A protein surface that mixes oily side chains with charges and exposed backbone poses a problem of matching: a partner must cover the nonpolar parts while replacing the hydrogen bonds that polar groups lose as water leaves. The site considered here, formed by helices and loops, belongs to a bacterial PIN domain nuclease from a toxin-antitoxin system. The binder is a nanobody. However plausible they seem, all the structures and binding effects described are computed rather than measured.

Target sequence: MKLLLDTHALLWWLDGDERLPEPCRELIGGEGNIVLVSAASAWEITTKARLGKLPGAVAVAADFRKCLATQDFTPLAISLDHAVRAGNLPGPHRDPFDRMLIAQSQAEGVPLISNETLFDQYGIRRVW

Starting nanobody: QLQLVESGGGLVQPGGSLRLSCEASGFSFSRREMYWYRQAPGKQRELVAFIFGIFNIKYADSVKGRFTISRDNAKNTVYLQMNSLRPEDTAIYYCVTRKATSGNAPYYWGKGTPVTVSS

Structure prediction before any mutation:
Amino acid sequence: MKLLLDTHALLWWLDGDERLPEPCRELIGGEGNIVLVSAASAWEITTKARLGKLPGAVAVAADFRKCLATQDFTPLAISLDHAVRAGNLPGPHRDPFDRMLIAQSQAEGVPLISNETLFDQYGIRRVW
Amino acid sequence: QLQLVESGGGLVQPGGSLRLSCEASGFSFSRREMYWYRQAPGKQRELVAFIFGIFNIKYADSVKGRFTISRDNAKNTVYLQMNSLRPEDTAIYYCVTRKATSGNAPYYWGKGTPVTVSS
């Protein structure tokens, strides 16, 4: 199956962090599963590392492509459709990176691995 | 079918070097934690080195600075470069992973490759 990681799920996987639940680890490590990582997560990680807001991510930010390649993760580009969808999402103002992940999960028809229960209001399949 | 095949062990003099290899098959190698353990005669198995991803690498204190774990995902192989070998490094060295990606999955052990460090 194909699945999309939110930014914290990606970081917790790379770090071996126990905050990533066992069911999520089974999916991410599952044979034949295609693990998508959004360009939005690359943007978020590099931005927040530069601003000093995500100190545990500095090594990932320094060589993001290598991090993905080592894990055999598939980069997911941001399309115009993704961007239009993200901008048009209803509801309260949210982090633009989160909005992009929601929009891509909708447009690509893939589950989103995320602990953000507030995403449930957007009708995506969230796994945690 | 999950398999781990170690090689590169042997007899070496103190101060020498060996490079152990572990070829893996039957699982998604790039997303798996990989370990080297060793067991000296009459002792319990002990962790030597651990690798997950790019930057999650750990060593036992007794080998830190002398041993280097690395992986080559294109070859499904994990390596242990052992430098400045000492007689106390004499052991059977095992390549280890979990049987599944779950943190609760039991460990799967290779057959081991013997390393002897003596004059």

Residues are numbered sequentially along each chain, not by an antibody convention. Every swap is in the binder, and each mutant is built on and compared with the running best. Initially that is the starting nanobody, which cannot be placed reliably on the target.

The first mutant carries F55I in CDR2, where the original phenylalanine has no assignable contacts. Predicted binding is essentially unchanged, and the swap is not kept. Ile55 rests against the target's Ala59, but exchanging a ring for a branched hydrocarbon brings no clear advantage.

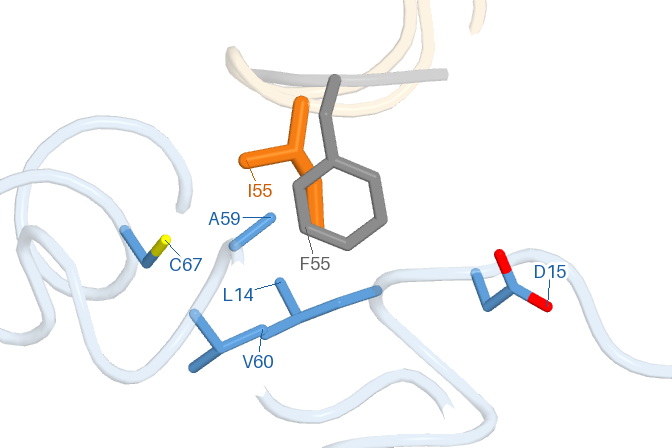
F55I, with the old side chain in gray, the new one in orange, and target residues Leu14, Asp15, Ala59, Val60 and Cys67 in blue. Throughout, dashed lines are the polar contacts of just the one model drawn; some don't hold up in repeat predictions, and the text doesn't count them.

S30R, N56T and S102H alter all three CDRs at once, at positions with no established partners. The mutant ranks lower. It too lacks a dependable placement, so contacts cannot explain the loss.

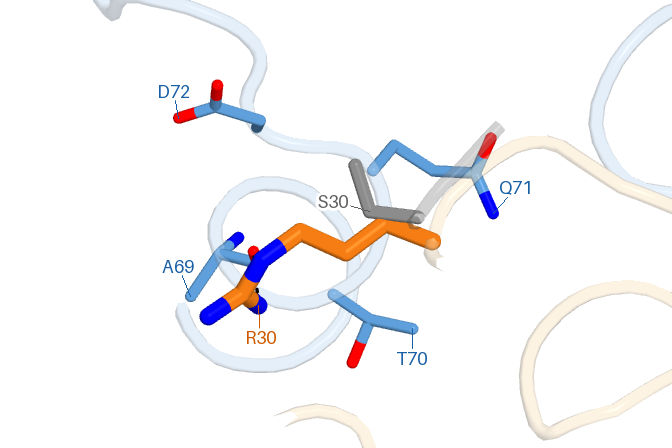
S30R beside target residues Ala69, Thr70, Gln71 and Asp72.

F52R in CDR2 joins T101R and N104T in CDR3, adding positive charge to loops whose contacts are still undefined. This combination comes out behind in the prediction. No clear interface emerges, and the three effects cannot be separated.

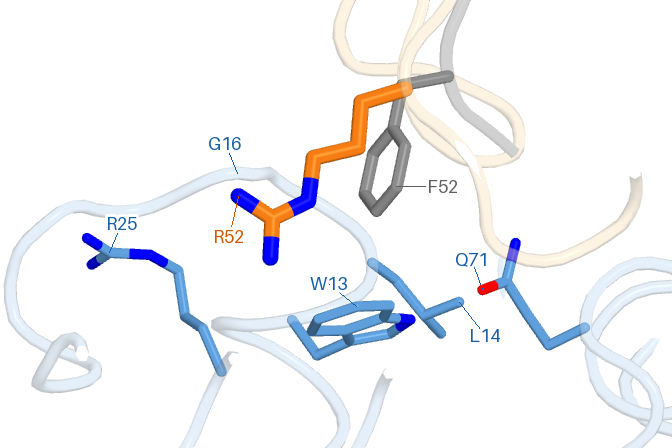
F52R with the target's Trp13, Leu14, Arg25 and Gln71.

G53R, I54D and N56S make CDR2 of the still unplaced nanobody much more polar. Predicted binding is reduced, and the orientation remains uncertain. Losing glycine's flexibility or isoleucine's nonpolar surface could contribute.

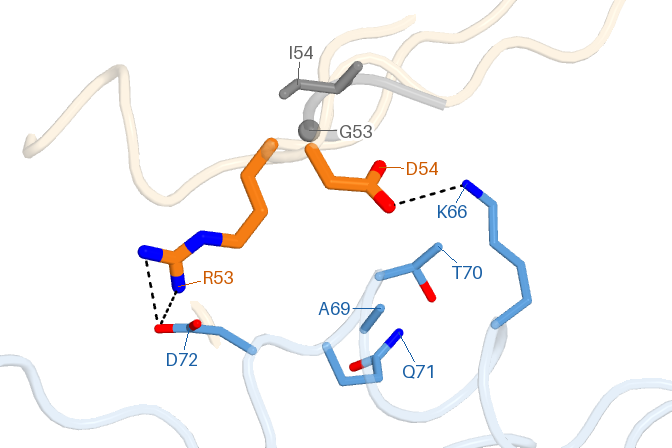
I54D and G53R near target residues Lys66, Thr70 and Gln71, with the old binder laid onto the new pose.

N56W alone exchanges a small CDR2 amide, with no known partner so far, for a bulky indole. The swap is predicted to weaken binding. Size or altered hydrogen bonding may be responsible, though there is no trustworthy geometry to show it.

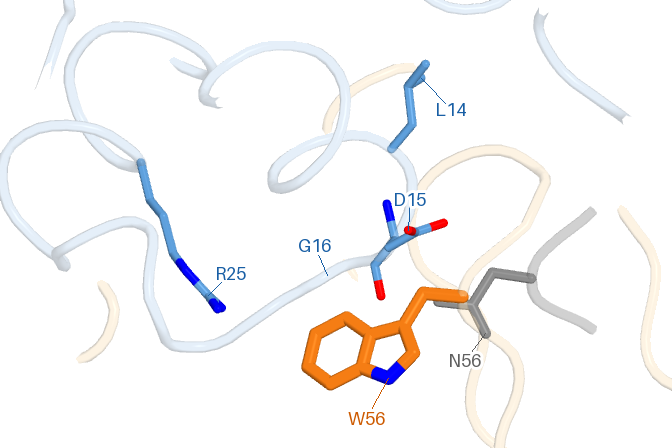
N56W alongside target residues Leu14, Asp15, Gly16 and Arg25.

T101G removes the side chain of a CDR3 threonine whose contacts are likewise unknown. The mutant comes out ahead in the prediction and becomes the running best. The nanobody now takes a defined position, with the backbone of Gly101 hydrogen-bonded to the target's Arg25. In this sequence background, glycine may make that loop shape easier to reach.

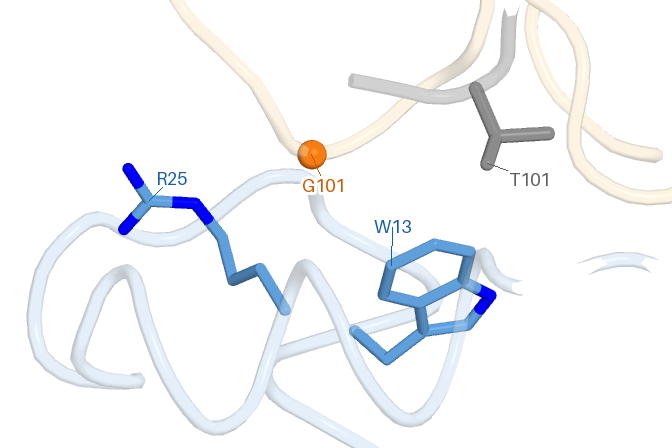
T101G near the target's Trp13 and Arg25, with the old binder superimposed on the new pose.

R32S replaces a CDR1 arginine that forms a salt bridge with the target's Glu31. It ranks lower, and the placement becomes uncertain again. Serine is short and neutral, so loss of the charge pair is the likely cause.

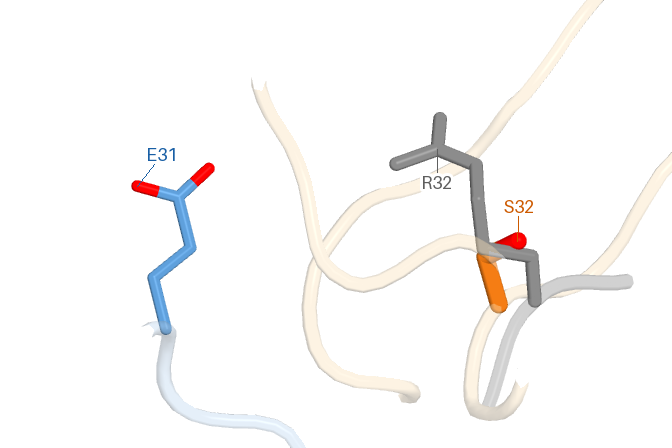
R32S and the target's Glu31.

The next mutant combines F52N, G53A and G101S. Phe52 lies against the target's Trp13 and Gln71, Gly53 grazes its Thr70 and Gln71, and Gly101 bonds to its Arg25. Predicted binding is sharply reduced, leaving no reliable complex. Removing the aromatic contact with Trp13 is a plausible cause, but no swap is isolated.

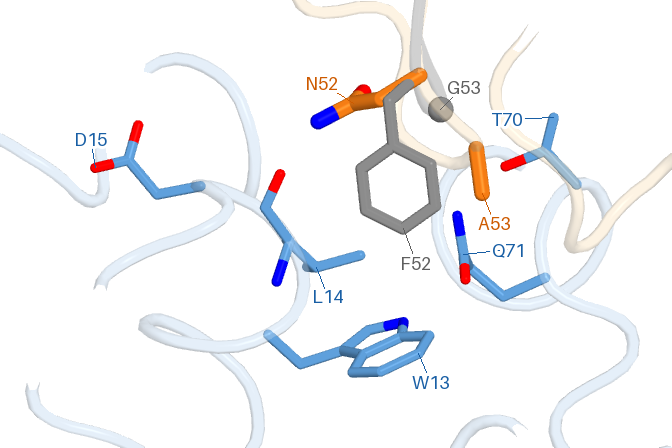
F52N and G53A laid onto the earlier design's pose, with target residues Trp13, Leu14, Thr70 and Gln71.

R31N shortens a CDR1 arginine that nestles among the target's Trp13, Gly29, Val35 and Phe73 and hydrogen-bonds to the backbone of its Ile28, Asn33, Gln71 and Asp72. The mutant falls far behind in the prediction and loses its defined position. Arginine offers a long hydrocarbon stem tipped with donors suited to backbone carbonyls. Asparagine can also donate hydrogen bonds, but probably cannot reach those partners or fill the space.

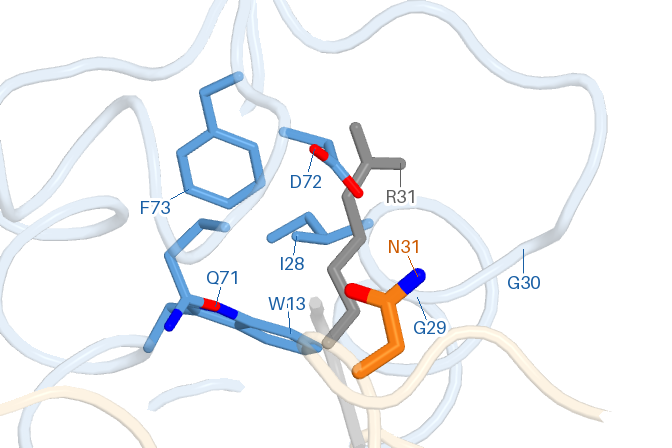
R31N among target residues Trp13, Ile28, Gly29, Gln71, Asp72 and Phe73.

S30W and F55R change a CDR1 serine touching the target's Gln71 and a CDR2 phenylalanine covering its Ala59 and Cys67. Together they rank much lower, with no credible docking. Tryptophan might crowd the interface, or arginine might bring charge onto a nonpolar patch.

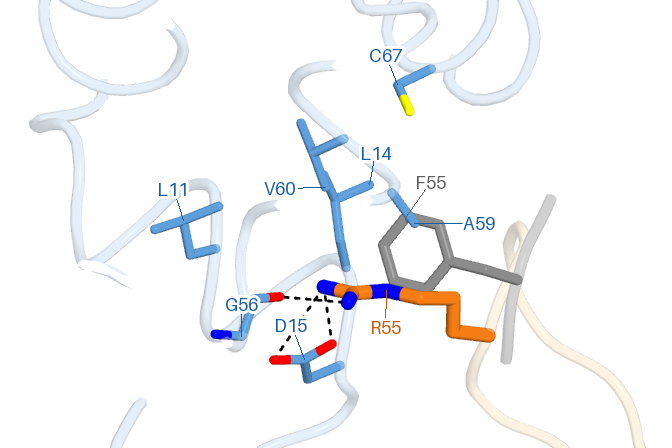
F55R with the target's Leu11, Leu14, Asp15, Ala59, Val60 and Cys67.

R32Y, I54E and G103R come next. Arg32 pairs with the target's Glu31, Ile54 leans on its Lys66, Cys67 and Thr70, and Gly103 in CDR3 just brushes its Glu22. The set is predicted to weaken binding greatly, and no new contacts can be assigned. The lost salt bridge and the cost of burying a carboxylate are both candidate explanations.

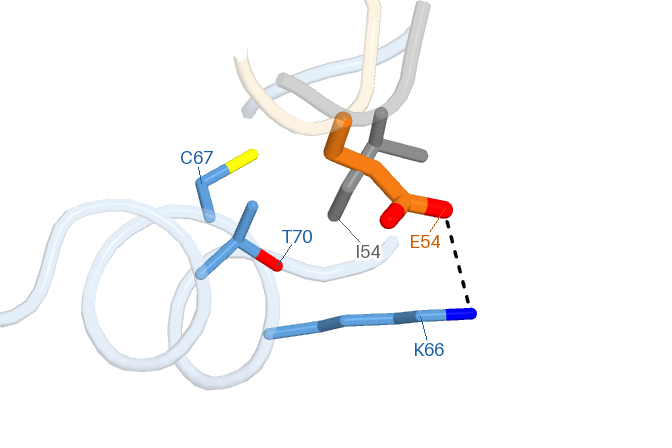
I54E beside target residues Lys66, Cys67 and Thr70.

R31W, G53Y and I54Q replace the arginine bonded to target backbone, the glycine near the target's Thr70 and Gln71, and the isoleucine on the helix bearing Cys67. This mutant ranks far lower and cannot be placed with confidence. The result agrees with R31N, although bulk at position 53 or polarity at 54 may add to it.

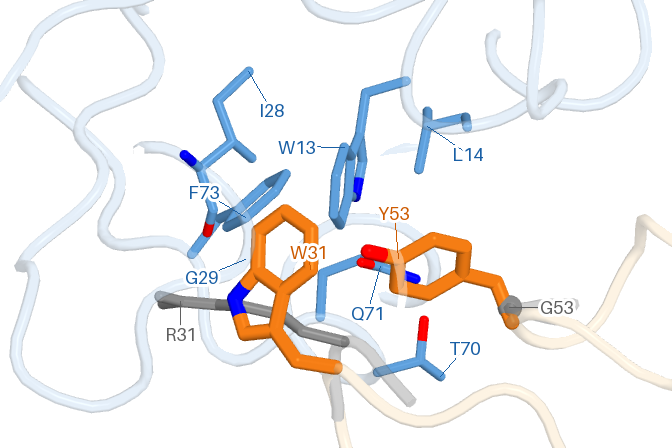
R31W and G53Y superimposed on the earlier design's pose, with target residues Trp13, Leu14, Ile28, Gln71 and Phe73.

Another mutant brings together F55I, G101T and G103R. Beforehand, Phe55 covers the target's Ala59 and Cys67, Gly101 bonds to its Arg25, and Gly103 skims its Glu22. Predicted binding is improved, and all three swaps pass into the running best.

Ile55 keeps the ring's partners, and Arg103 forms a salt bridge with the target's Glu18. Thr101 retains the backbone bond while touching target residues Arg25, Glu26 and Gly29, the last of which slips out of contact with the binder's Arg31. The new charge pair may help, but it is not isolated here, and G103R also appears in an earlier mutant that ranks far lower. Threonine's return shows that glycine is not a fixed requirement at 101.

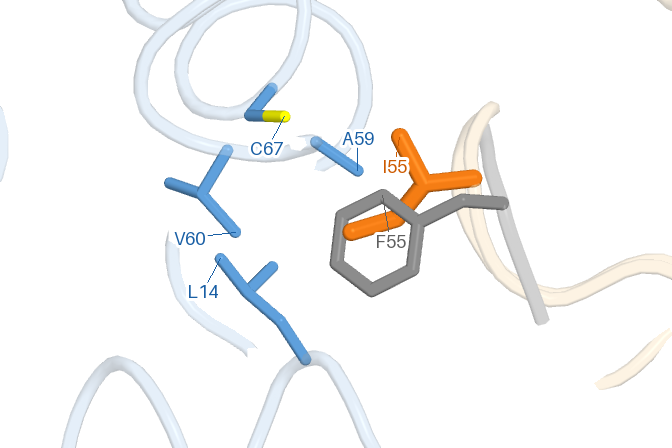
F55I with target residues Leu14, Ala59, Val60 and Cys67.

F27M and R103D alter a CDR1 ring that touches the target's Glu31 and reverse the charge facing its Glu18. The pair comes out behind in the prediction. Met27 makes no lasting contact, while Asp103 finds a different salt bridge, to the target's Arg25. That pairing apparently fails to make up for what the two swaps remove.

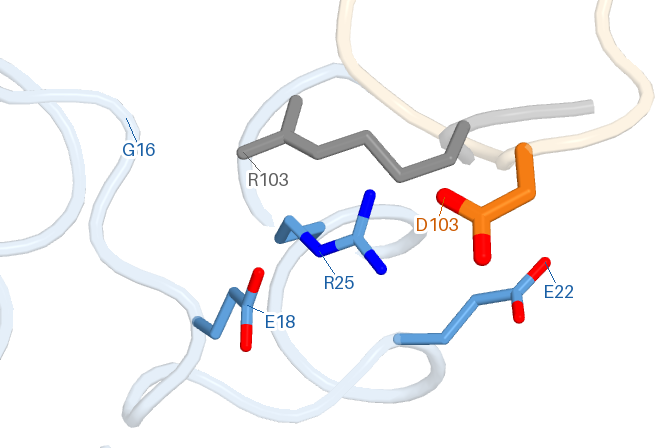
R103D amid the target's Gly16, Glu18, Glu22 and Arg25.

G53S adds a small hydroxyl-bearing side chain where glycine only grazes the target's Thr70 and Gln71. It is predicted to strengthen binding greatly and joins the running best. Ser53 sits against the target's Leu14 and hydrogen-bonds to its backbone.

Elsewhere, the backbones of binder residues Ser28 and Phe52 gain hydrogen bonds to the target's Glu31 and Gln71, respectively, and Ile55 reaches its Leu14. Packing between Arg31 and target Gln71 is lost, as is that between Thr101 and target Gly29. Serine seems to satisfy a backbone group with little added bulk, letting the wider interface settle.

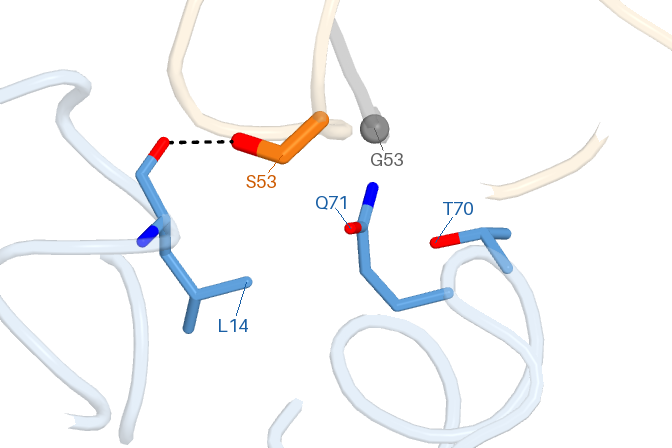
G53S with the target's Leu14, Thr70 and Gln71.

F29I and I54L exchange one hydrophobic residue for another in CDR1 and CDR2. Phe29 has no persistent target contact, whereas Ile54 meets the target's Lys66, Cys67 and Thr70. The mutant ranks higher, and both swaps are kept. Ile29 also lacks a regular partner, Leu54 holds Lys66 and Cys67 but releases Thr70, and the binder's Ser30 gains a backbone hydrogen bond to target Gln71. A subtle shift of CDR1 may be involved, arising from either swap.

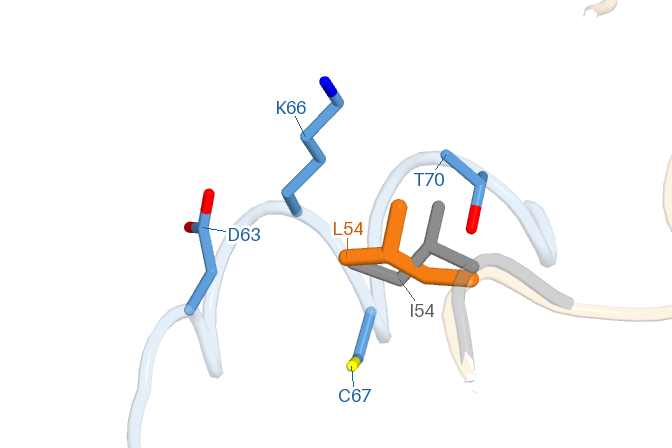
I54L beside target residues Asp63, Lys66, Cys67 and Thr70.

S53M and N56Y enlarge CDR2 residues that touch the target's Leu14 and Asp15, respectively, and hydrogen-bond to their backbone. Predicted binding is heavily reduced, and the complex loses its definition. Methionine lacks serine's hydroxyl and tyrosine is much longer than asparagine, so lost bonds and crowding are both likely.

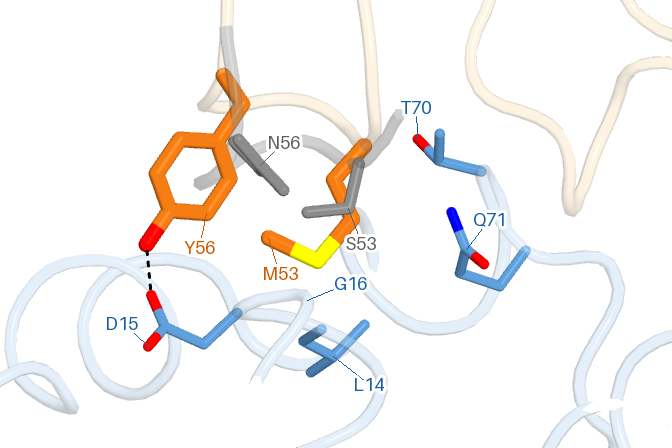
S53M and N56Y with target residues Leu14, Asp15, Gly16, Thr70 and Gln71.

S30L replaces the CDR1 serine that rests on the target's Gln71 and bonds to it through its own backbone. The mutant ranks lower. Leu30 touches the target's Asp72 instead and the hydrogen bond disappears, suggesting that the larger side chain displaces the loop.

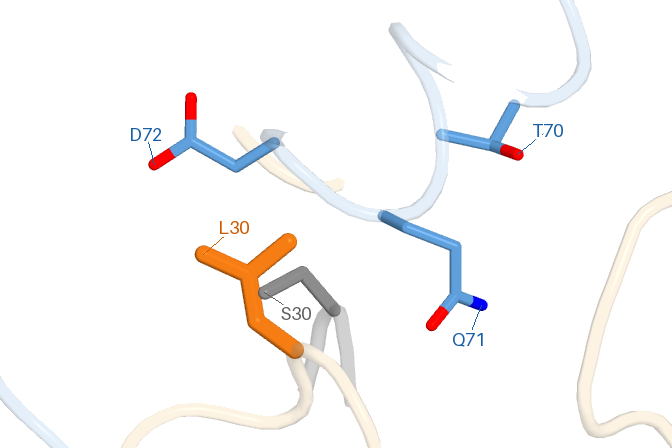
S30L near the target's Thr70, Gln71 and Asp72.

The best design overall carries F29I, G53S, I54L, F55I and G103R, with position 101 back at its original threonine. It comes out far ahead of the start in the prediction, and its interface is modelled with confidence.

Final nanobody: QLQLVESGGGLVQPGGSLRLSCEASGFSISRREMYWYRQAPGKQRELVAFIFSLINIKYADSVKGRFTISRDNAKNTVYLQMNSLRPEDTAIYYCVTRKATSRNAPYYWGKGTPVTVSS

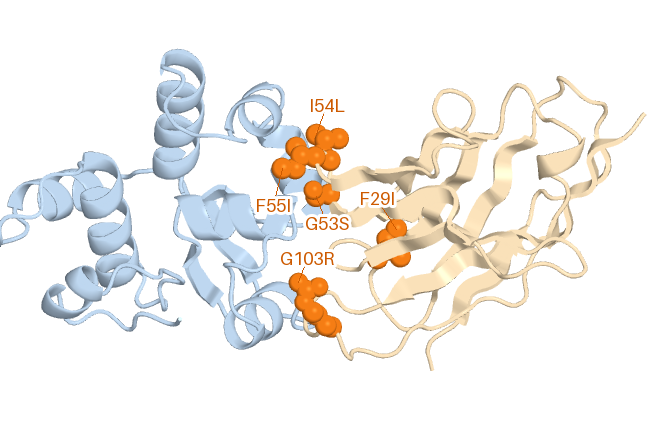
The whole final complex, with the target in pale blue, the binder in pale orange, and side chains that differ from the start as orange spheres.

For this target, the predictions favor a binder that combines hydrogen bonds to exposed backbone with nonpolar packing close by. In CDR1, that means arginine at 31, lying against the target's Trp13, Val35 and Phe73 while bonding to the surrounding backbone. A small serine suits position 30, and arginine is preferred to serine at 32, although its salt bridge is not among the final contacts.

In CDR2, the favored pattern is an aromatic ring at 52 against the target's Trp13, serine at 53 and asparagine at 56 for the backbone of its Leu14 and Asp15, and hydrophobic side chains at 54 and 55 for the helical surface around its Ala59, Val60, Lys66 and Cys67. Framework Asn73 adds a bond to the backbone of target Thr70. In CDR3, Ala100 meets the target's Trp13 and Arg25, Thr101 touches its Glu26, and a positive charge at 103 pairs with its Glu18.

Single swaps argue against shortening Arg31 or Arg32 and against bulk at 30 or 56. Combined swaps suggest, less directly, avoiding large residues at 53, polar or charged replacements at 52, 54 and 55, and a negative charge at 103.